Student: The target is thioredoxin from Paenibacillus pinisoli.

Target sequence: MGKHESLTGKEPDELPLQELAEKDLLQLNGADIARAAILFTTPMCGTCKVAERMLEIAEAAGIDYPLYKTNINFTPRLREEWRIGSVPCLIVLRNGELVRQEYAMRSVDHLYRLLKD

Starting nanobody: QVQLVESGGGLVQPGGSLRLSCAASRSLSDFLILGWYRQAPGKERESVASHYGDGDLIYADSVKGRFTISRDNAKNTVYLQMNSLKPEDTAVYYCTTVDRETLEWSWGQGTQVTVSS

The predicted pose of the binder on its target:
Amino acid sequence: MGKHESLTGKEPDELPLQELAEKDLLQLNGADIARAAILFTTPMCGTCKVAERMLEIAEAAGIDYPLYKTNINFTPRLREEWRIGSVPCLIVLRNGELVRQEYAMRSVDHLYRLLKD
Amino acid sequence: QVQLVESGGGLVQPGGSLRLSCAASRSLSDFLILGWYRQAPGKERESVASHYGDGDLIYADSVKGRFTISRDNAKNTVYLQMNSLKPEDTAVYYCTTVDRETLEWSWGQGTQVTVSS
Repeated sequence: MGKHESLTGKEPDELPLQELAEKDLLQLNGADIARAAILFTTPMCGTCKVAERMLEIAEAAGIDYPLYKTNINFTPRLREEWRIGSVPCLIVLRNGELVRQEYAMRSVDHLYRLLKD
Repeated sequence: QVQLVESGGGLVQPGGSLRLSCAASRSLSDFLILGWYRQAPGKERESVASHYGDGDLIYADSVKGRFTISRDNAKNTVYLQMNSLKPEDTAVYYCTTVDRETLEWSWGQGTQVTVSS
């Protein structure tokens, strides 16, 4: 049962954001208590990969905001409802309500401060 | 690239203390995150304590009040003081850094901490 690996000092690359389908995201949007930040992406999007890396680092720094990613091509209802015009786009929910819609990820420090509040 | 060498692990009775050290091959100012992770048998690796940016200290809820992360810039060394140790703290402890410029993770080899009667 108990399995672990000896790490030899290289980066882990094994802490990706959980990917959710639109049906799952719709349940978060309607929950009684929903804190979530959702990165909208497309496949083969370089700036999306950079944004994802920055969020993973912010999470590693100790933010406990639930972080997810999704492919915007399969989220037509949420794309329309939140008027998402490009990727990457970070949607921040608090108490089931959209409180931030960020297109300019800027830096790890920016995302860290955004999600610590 | 950075090399990280942990030391200070060992066998200790419940309620005891240990201090882990992590010697870095470069100035600690080069890093956005200085952190400690741990992995217990059969469990996923988890964050324990992190020093973010220019001063934020973030701890896992399970170790708050018992563990303290600190640093000695002159020695390029990061510490984890572990007090009031419990059997559930048994794990391999890893030092990690995130490079401020490249956002790349680096990991030490790990040091075993065993808390047992």

Tutor: All the structures and binding effects we discuss are predicted by computation, not measured in a laboratory.

Student: Numbering each chain sequentially, what do the nanobody substitutions p.Leu32Phe, p.Ser50Asp and p.Leu103Phe do together?

Tutor: Computed binding goes down. Leu32 in CDR1 and Leu103 in CDR3 both rest against the target's Val108, while Ser50 in CDR2 grazes its Ala60 and Ala61. Bulkier rings or the new charge may fit poorly, but the variant cannot be placed reliably. The starting design remains our template, the best so far, on which each step builds.

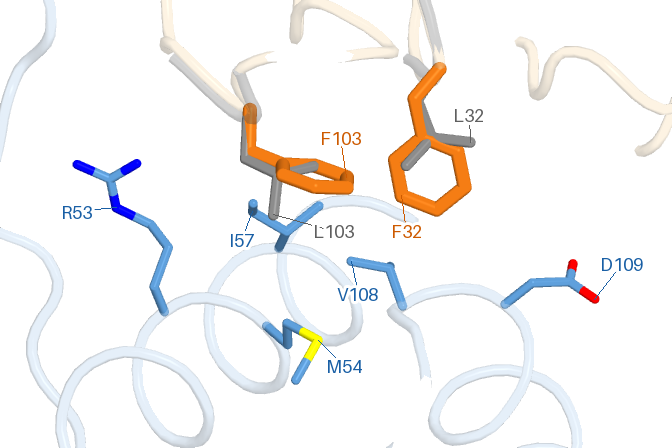
Substitutions p.Leu103Phe and p.Leu32Phe, overlaid on the template's pose near target Ile57 and Val108, with old side chains gray, new ones orange and target residues blue. Throughout, dashed lines are the polar contacts of just the one model drawn; the discussion ignores those that don't recur across predictions.

Student: What about p.Asp56Asn with p.Ile58Asn, in CDR2?

Tutor: Computed binding goes up, and both enter the template. Asn56 still lies against the target's Tyr112 but lacks the aspartate's hydrogen bond to it. Asn58 keeps the isoleucine's contact with target Gly62 and lets go of Ala61. These losses don't explain the gain.

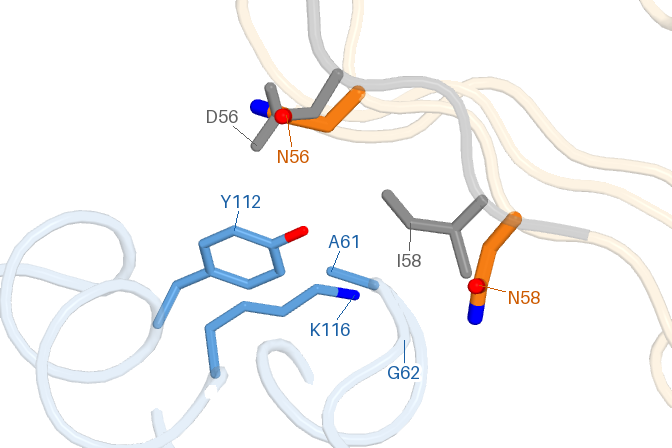
Substitutions p.Ile58Asn and p.Asp56Asn beside target Ala61, Gly62 and Tyr112.

Student: And p.Ser50Arg, p.Val98Phe and p.Ser106Arg?

Tutor: That set is predicted to be very harmful. In CDR3, Val98 meets the target's Ile57, while Ser106 has no consistent partner. Large side chains at 50 or 98 might crowd the target's helix, though the new pose is uncertain.

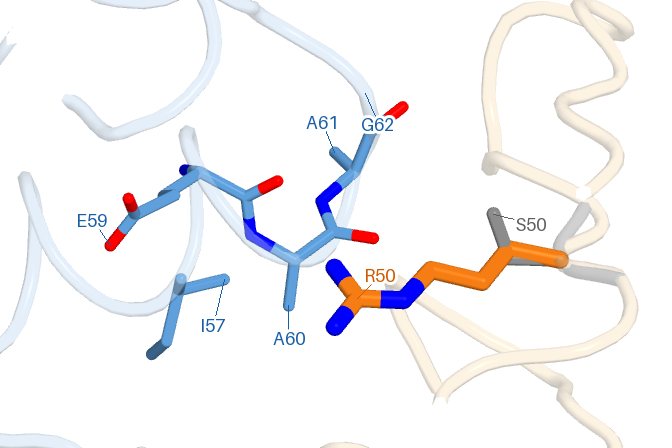
Substitution p.Ser50Arg, overlaid on the template's pose near target Ala60 and Ala61.

Student: What does p.Trp105Lys do alone?

Tutor: Computed binding drops steeply, and no dependable pose emerges. Trp105 in CDR3 leans on the target's Ala60. In this template, a flexible, charged chain apparently cannot make up for the broad ring.

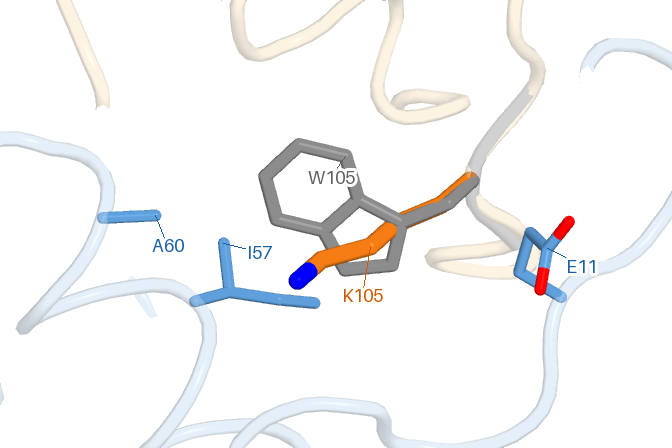
Substitution p.Trp105Lys, overlaid on the template's pose near target Glu11, Ile57 and Ala60.

Student: Suppose the step is p.Glu104Gly with p.Trp105Thr.

Tutor: Computed binding goes far down, leaving the pose unresolved. Glu104 only brushes the target's Arg53. Glycine may loosen CDR3, and threonine offers Ala60 much less surface than tryptophan, so either could be responsible.

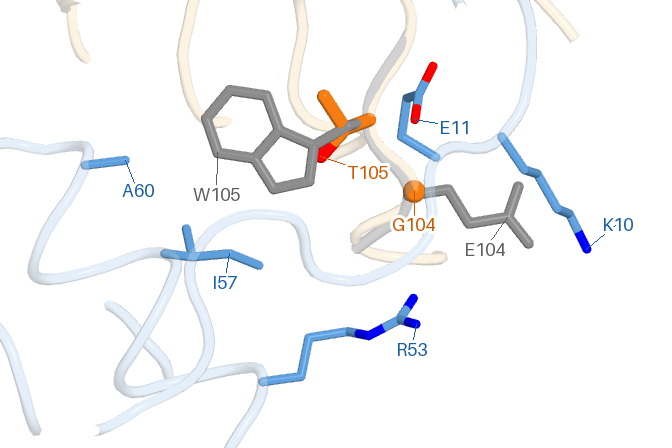
Substitutions p.Trp105Thr and p.Glu104Gly, overlaid on the template's pose near target Arg53 and Ala60.

Student: How do p.Asn56Met, p.Thr102Lys and p.Leu103Gln fare?

Tutor: They are predicted to do great harm. Asn56 touches the target's Tyr112, and Thr102 in CDR3 makes no lasting contact. In this template Leu103 nestles against target Arg53, Met54 and Ile57, a largely greasy surface that may suit glutamine poorly. Without a credible pose, that remains an inference.

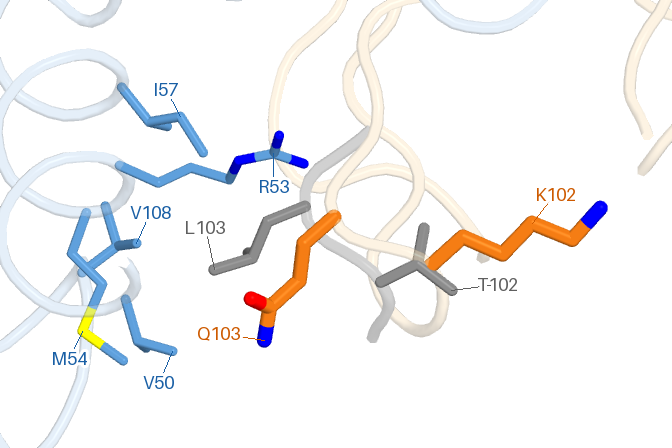
Substitutions p.Leu103Gln and p.Thr102Lys, overlaid on the template's pose near target Arg53, Met54 and Ile57.

Student: What if p.Leu103Gln comes with p.Tyr52Arg and p.Val98Thr?

Tutor: Computed binding falls sharply, with no clear placement. Tyr52 in CDR2 lies across the target's Ala61, Val108 and Tyr112 and hydrogen-bonds to the Asp109 backbone. Losing that ring while making 98 and 103 polar beside target Ile57 probably removes too much hydrophobic contact.

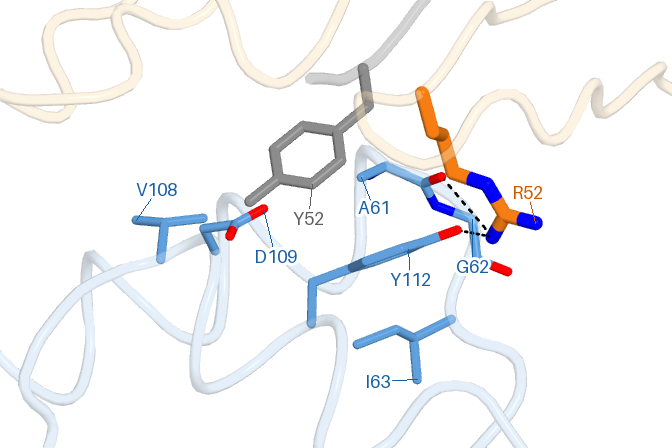
Substitution p.Tyr52Arg near target Ala61, Val108, Asp109 and Tyr112.

Student: And p.Ser50Asp by itself?

Tutor: It is predicted to be very harmful, and the pose becomes uncertain. Although serine only skims the target's Ala60 and Ala61, a carboxylate there would probably lose water without finding a positive partner.

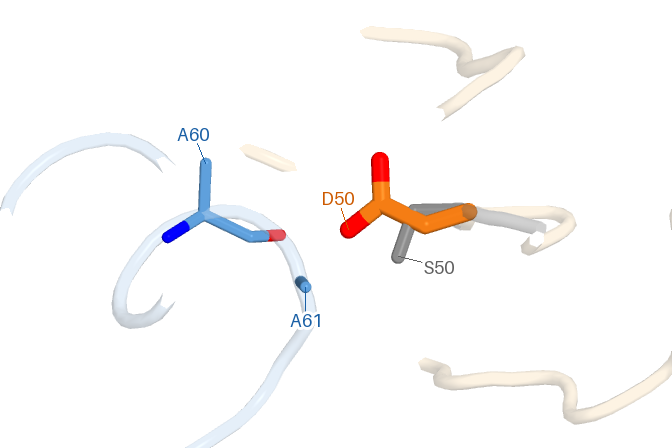
Substitution p.Ser50Asp, overlaid on the template's pose near target Ala60 and Ala61.

Student: What happens with p.Ile33Gln, in CDR1?

Tutor: Computed binding goes down a long way. Ile33 covers the target's Ile57, Ala60 and Ala61, whereas the variant has no trustworthy pose. Those nonpolar side chains presumably offer an amide nothing to pair with.

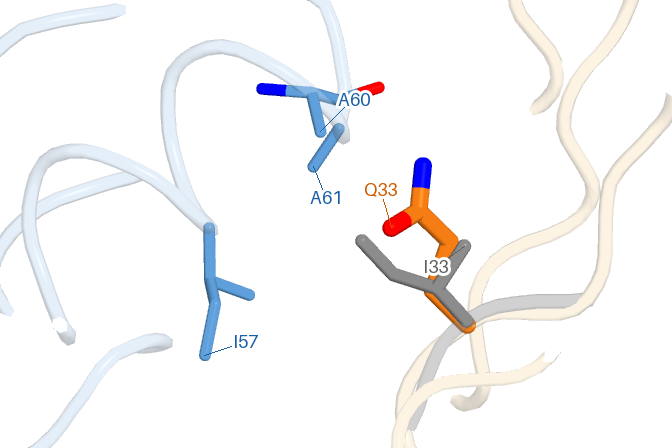
Substitution p.Ile33Gln, overlaid on the template's pose near target Ile57, Ala60 and Ala61.

Student: Take p.Leu32Val, p.Ser50His and p.Leu103Glu together.

Tutor: The predicted harm is large, and the binder's placement is unclear. The step shortens the side chain on target Val108, puts a ring near Ala60 and Ala61, and brings a charge to Met54 and Ile57. The last two look likelier causes, but none is isolated.

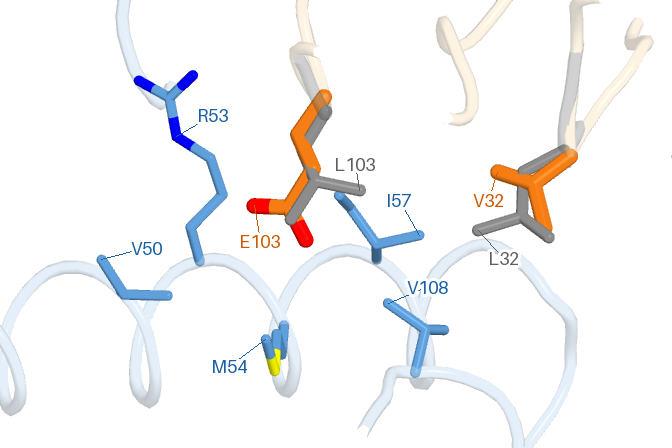
Substitutions p.Leu103Glu and p.Leu32Val, overlaid on the template's pose near target Met54, Ile57 and Val108.

Student: How about p.Tyr52Ile and p.Asn56His?

Tutor: Computed binding goes down. Both original residues touch the target's Tyr112. Isoleucine may cover it less well than a flat ring, or histidine may fit awkwardly; the pose is too doubtful to tell.

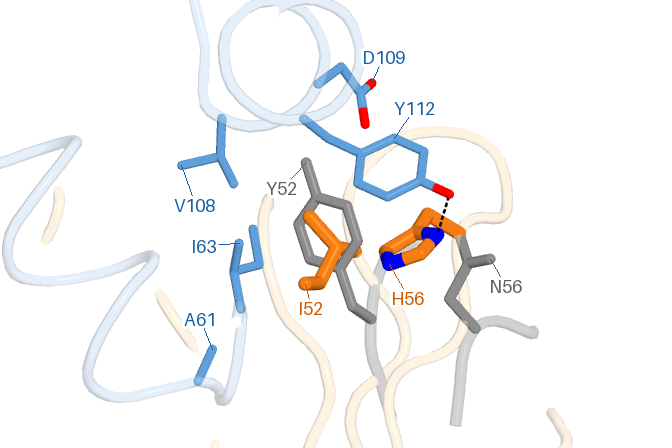
Substitutions p.Tyr52Ile and p.Asn56His near target Val108, Asp109 and Tyr112.

Student: And p.Ser50Ala with p.Thr102Val?

Tutor: The pair is predicted to be strongly harmful, with no settled pose. Each removes a hydroxyl, but Ser50 hardly reaches the target's alanines and Thr102 has no stable partner, so the contacts don't account for it.

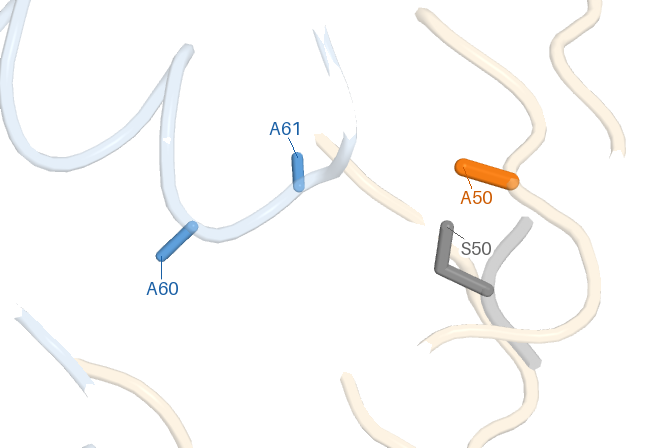
Substitution p.Ser50Ala near target Ala60 and Ala61.

Student: What comes of p.Tyr52Phe, p.Asn56Asp and p.Ser106Leu?

Tutor: Computed binding declines. Phenylalanine keeps the ring but drops the hydroxyl, aspartate restores the starting charge beside target Tyr112, and Ser106 has no regular contact to lose. The new arrangement is uncertain, and the cause cannot be assigned.

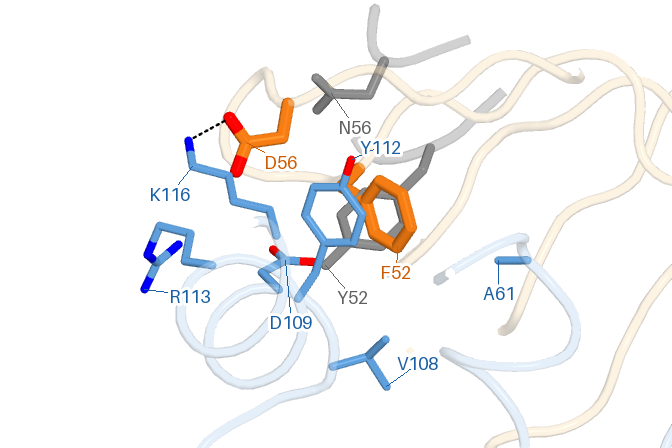
Substitutions p.Tyr52Phe and p.Asn56Asp near target Asp109 and Tyr112.

Student: What does p.Leu32Val do on its own?

Tutor: It is predicted to be helpful and joins the template. Valine keeps leucine's contact with the target's Val108 and adds Asp109. The pose shifts: the binder's Ile33 leaves target Ile57, Ala60 and Ala61 for Val108, while its Ser47 and Ser50 gain hydrogen bonds to the Ala61 backbone. The shorter side chain may allow this reseating.

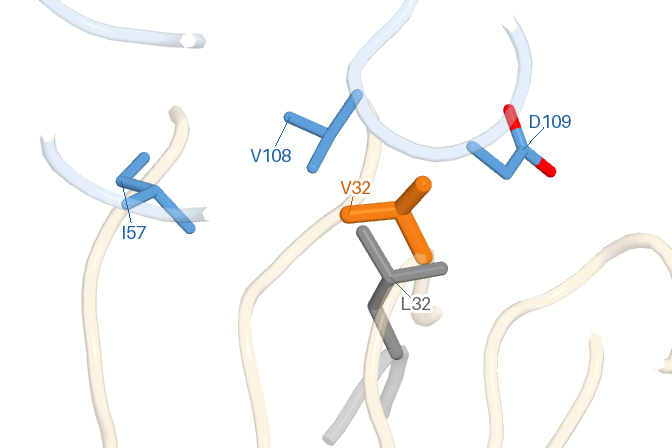
Substitution p.Leu32Val beside target Ile57, Val108 and Asp109.

Student: Now p.Ile33Leu, p.Tyr52Phe and p.Trp105Lys?

Tutor: Computed binding goes up, and all three are carried forward. Residue 33 moves from the target's Val108 to Ala61. Phe52 keeps tyrosine's contacts with Val108, Asp109 and Tyr112 and adds Ala61. Trp105 lies on target Pro12, Ile57, Ala60 and Ala61 in the shifted pose, whereas Lys105 meets Glu11 and forms salt bridges with Asp13 and Glu14.

Lysine alone was predicted to be very harmful earlier, so the new pose or its companions may let it use that acidic loop. No one substitution can take the credit.

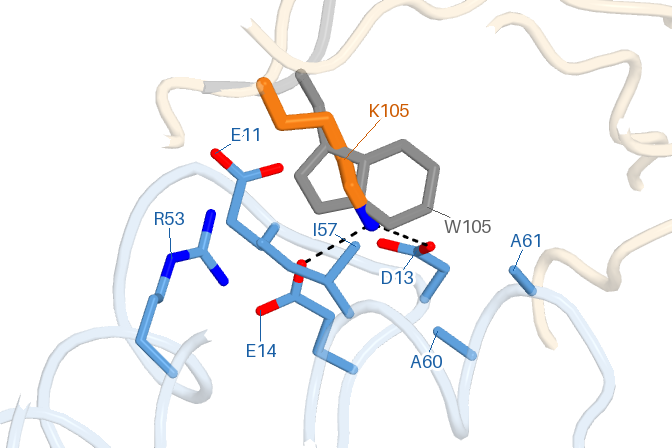
Substitution p.Trp105Lys with target Glu11, Asp13, Glu14 and Ala60.

Student: What about p.Ser50Asn and p.Asn56Leu?

Tutor: They are predicted to be harmful. Asn50 keeps the hydrogen bond to the target's Ala61 backbone and presses closer, but the binder's Leu33, Ser47 and Asn58 lose contacts with that alanine, perhaps through crowding. Leu56 touches target Tyr112 and Arg113 but gives up asparagine's hydrogen bond to Lys116.

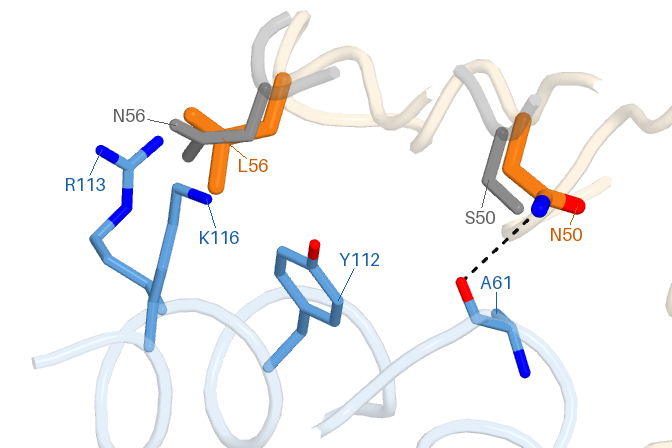
Substitutions p.Asn56Leu and p.Ser50Asn beside target Ala61, Tyr112, Arg113 and Lys116.

Student: And p.Val32Pro, p.Phe52Val and p.Asn56Tyr?

Tutor: Computed binding goes down. Pro32 loses the target's Val108, and Val52 loses both Val108 and Ala61. Tyr56 spreads over Tyr112, Arg113 and Lys116 without asparagine's hydrogen bond. The binder's Arg45 gains a salt bridge to target Glu11, which apparently cannot offset the thinner hydrophobic contact.

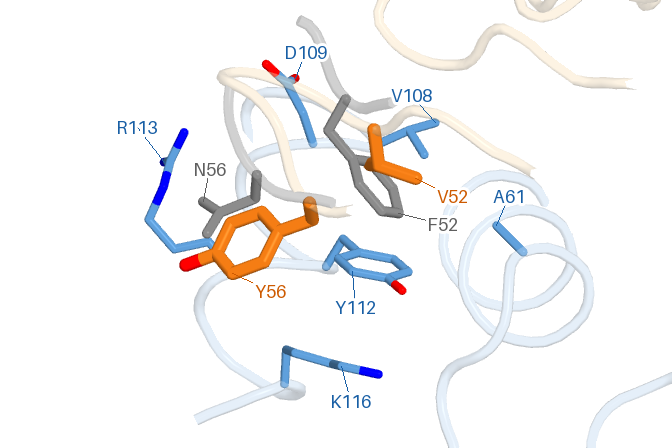
Substitutions p.Phe52Val and p.Asn56Tyr beside target Ala61, Val108, Tyr112 and Lys116.

Student: Which design is best overall?

Tutor: The one carrying p.Leu32Val, p.Ile33Leu, p.Tyr52Phe, p.Asp56Asn, p.Ile58Asn and p.Trp105Lys. Its computed binding is far above the start's, with moderate confidence in the modelled interface.

Final sequence: QVQLVESGGGLVQPGGSLRLSCAASRSLSDFVLLGWYRQAPGKERESVASHFGDGNLNYADSVKGRFTISRDNAKNTVYLQMNSLKPEDTAVYYCTTVDRETLEKSWGQGTQVTVSS

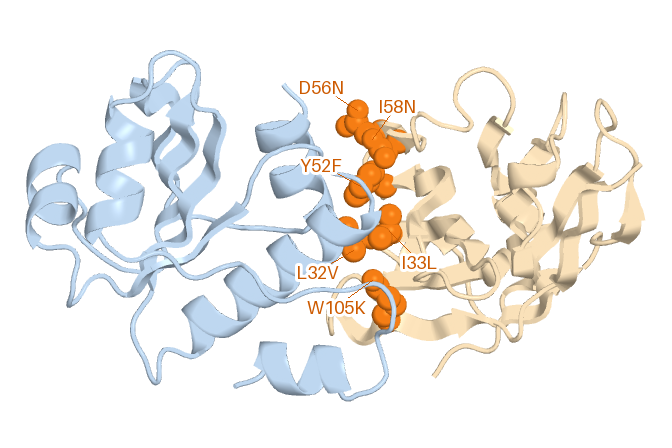
The final complex, with the target pale blue, the binder pale orange and side chains that differ from the start as orange spheres.

Student: So what does this target want from a binder?

Tutor: The predictions favor nonpolar side chains against its helices: valine at binder position 32 for Val108, leucine at 33 for Ala61, an aromatic ring at 52 spanning Ala61, Val108 and Tyr112, valine at 98 for Ile57, and leucine at 103 for Arg53 and Met54.

Around these, they favor serine at 50 and asparagine at 58, hydrogen-bonding to the target's Ala61 backbone, and asparagine at 56 reaching Lys116. The binder's Asp54 and Arg100 pair with target Arg113 and Asp109, respectively, though neither was varied. Lysine at 105 suits the target's Asp13 and Glu14, but is favored only alongside Val32, Leu33 and Phe52.

They argue against aspartate at 50 and glutamine at 33, each predicted to be very harmful alone. Less certainly, since the evidence comes from combined substitutions, they disfavor other replacements for Ser50 or Asn56, losing the ring at 52, and polar side chains at 103.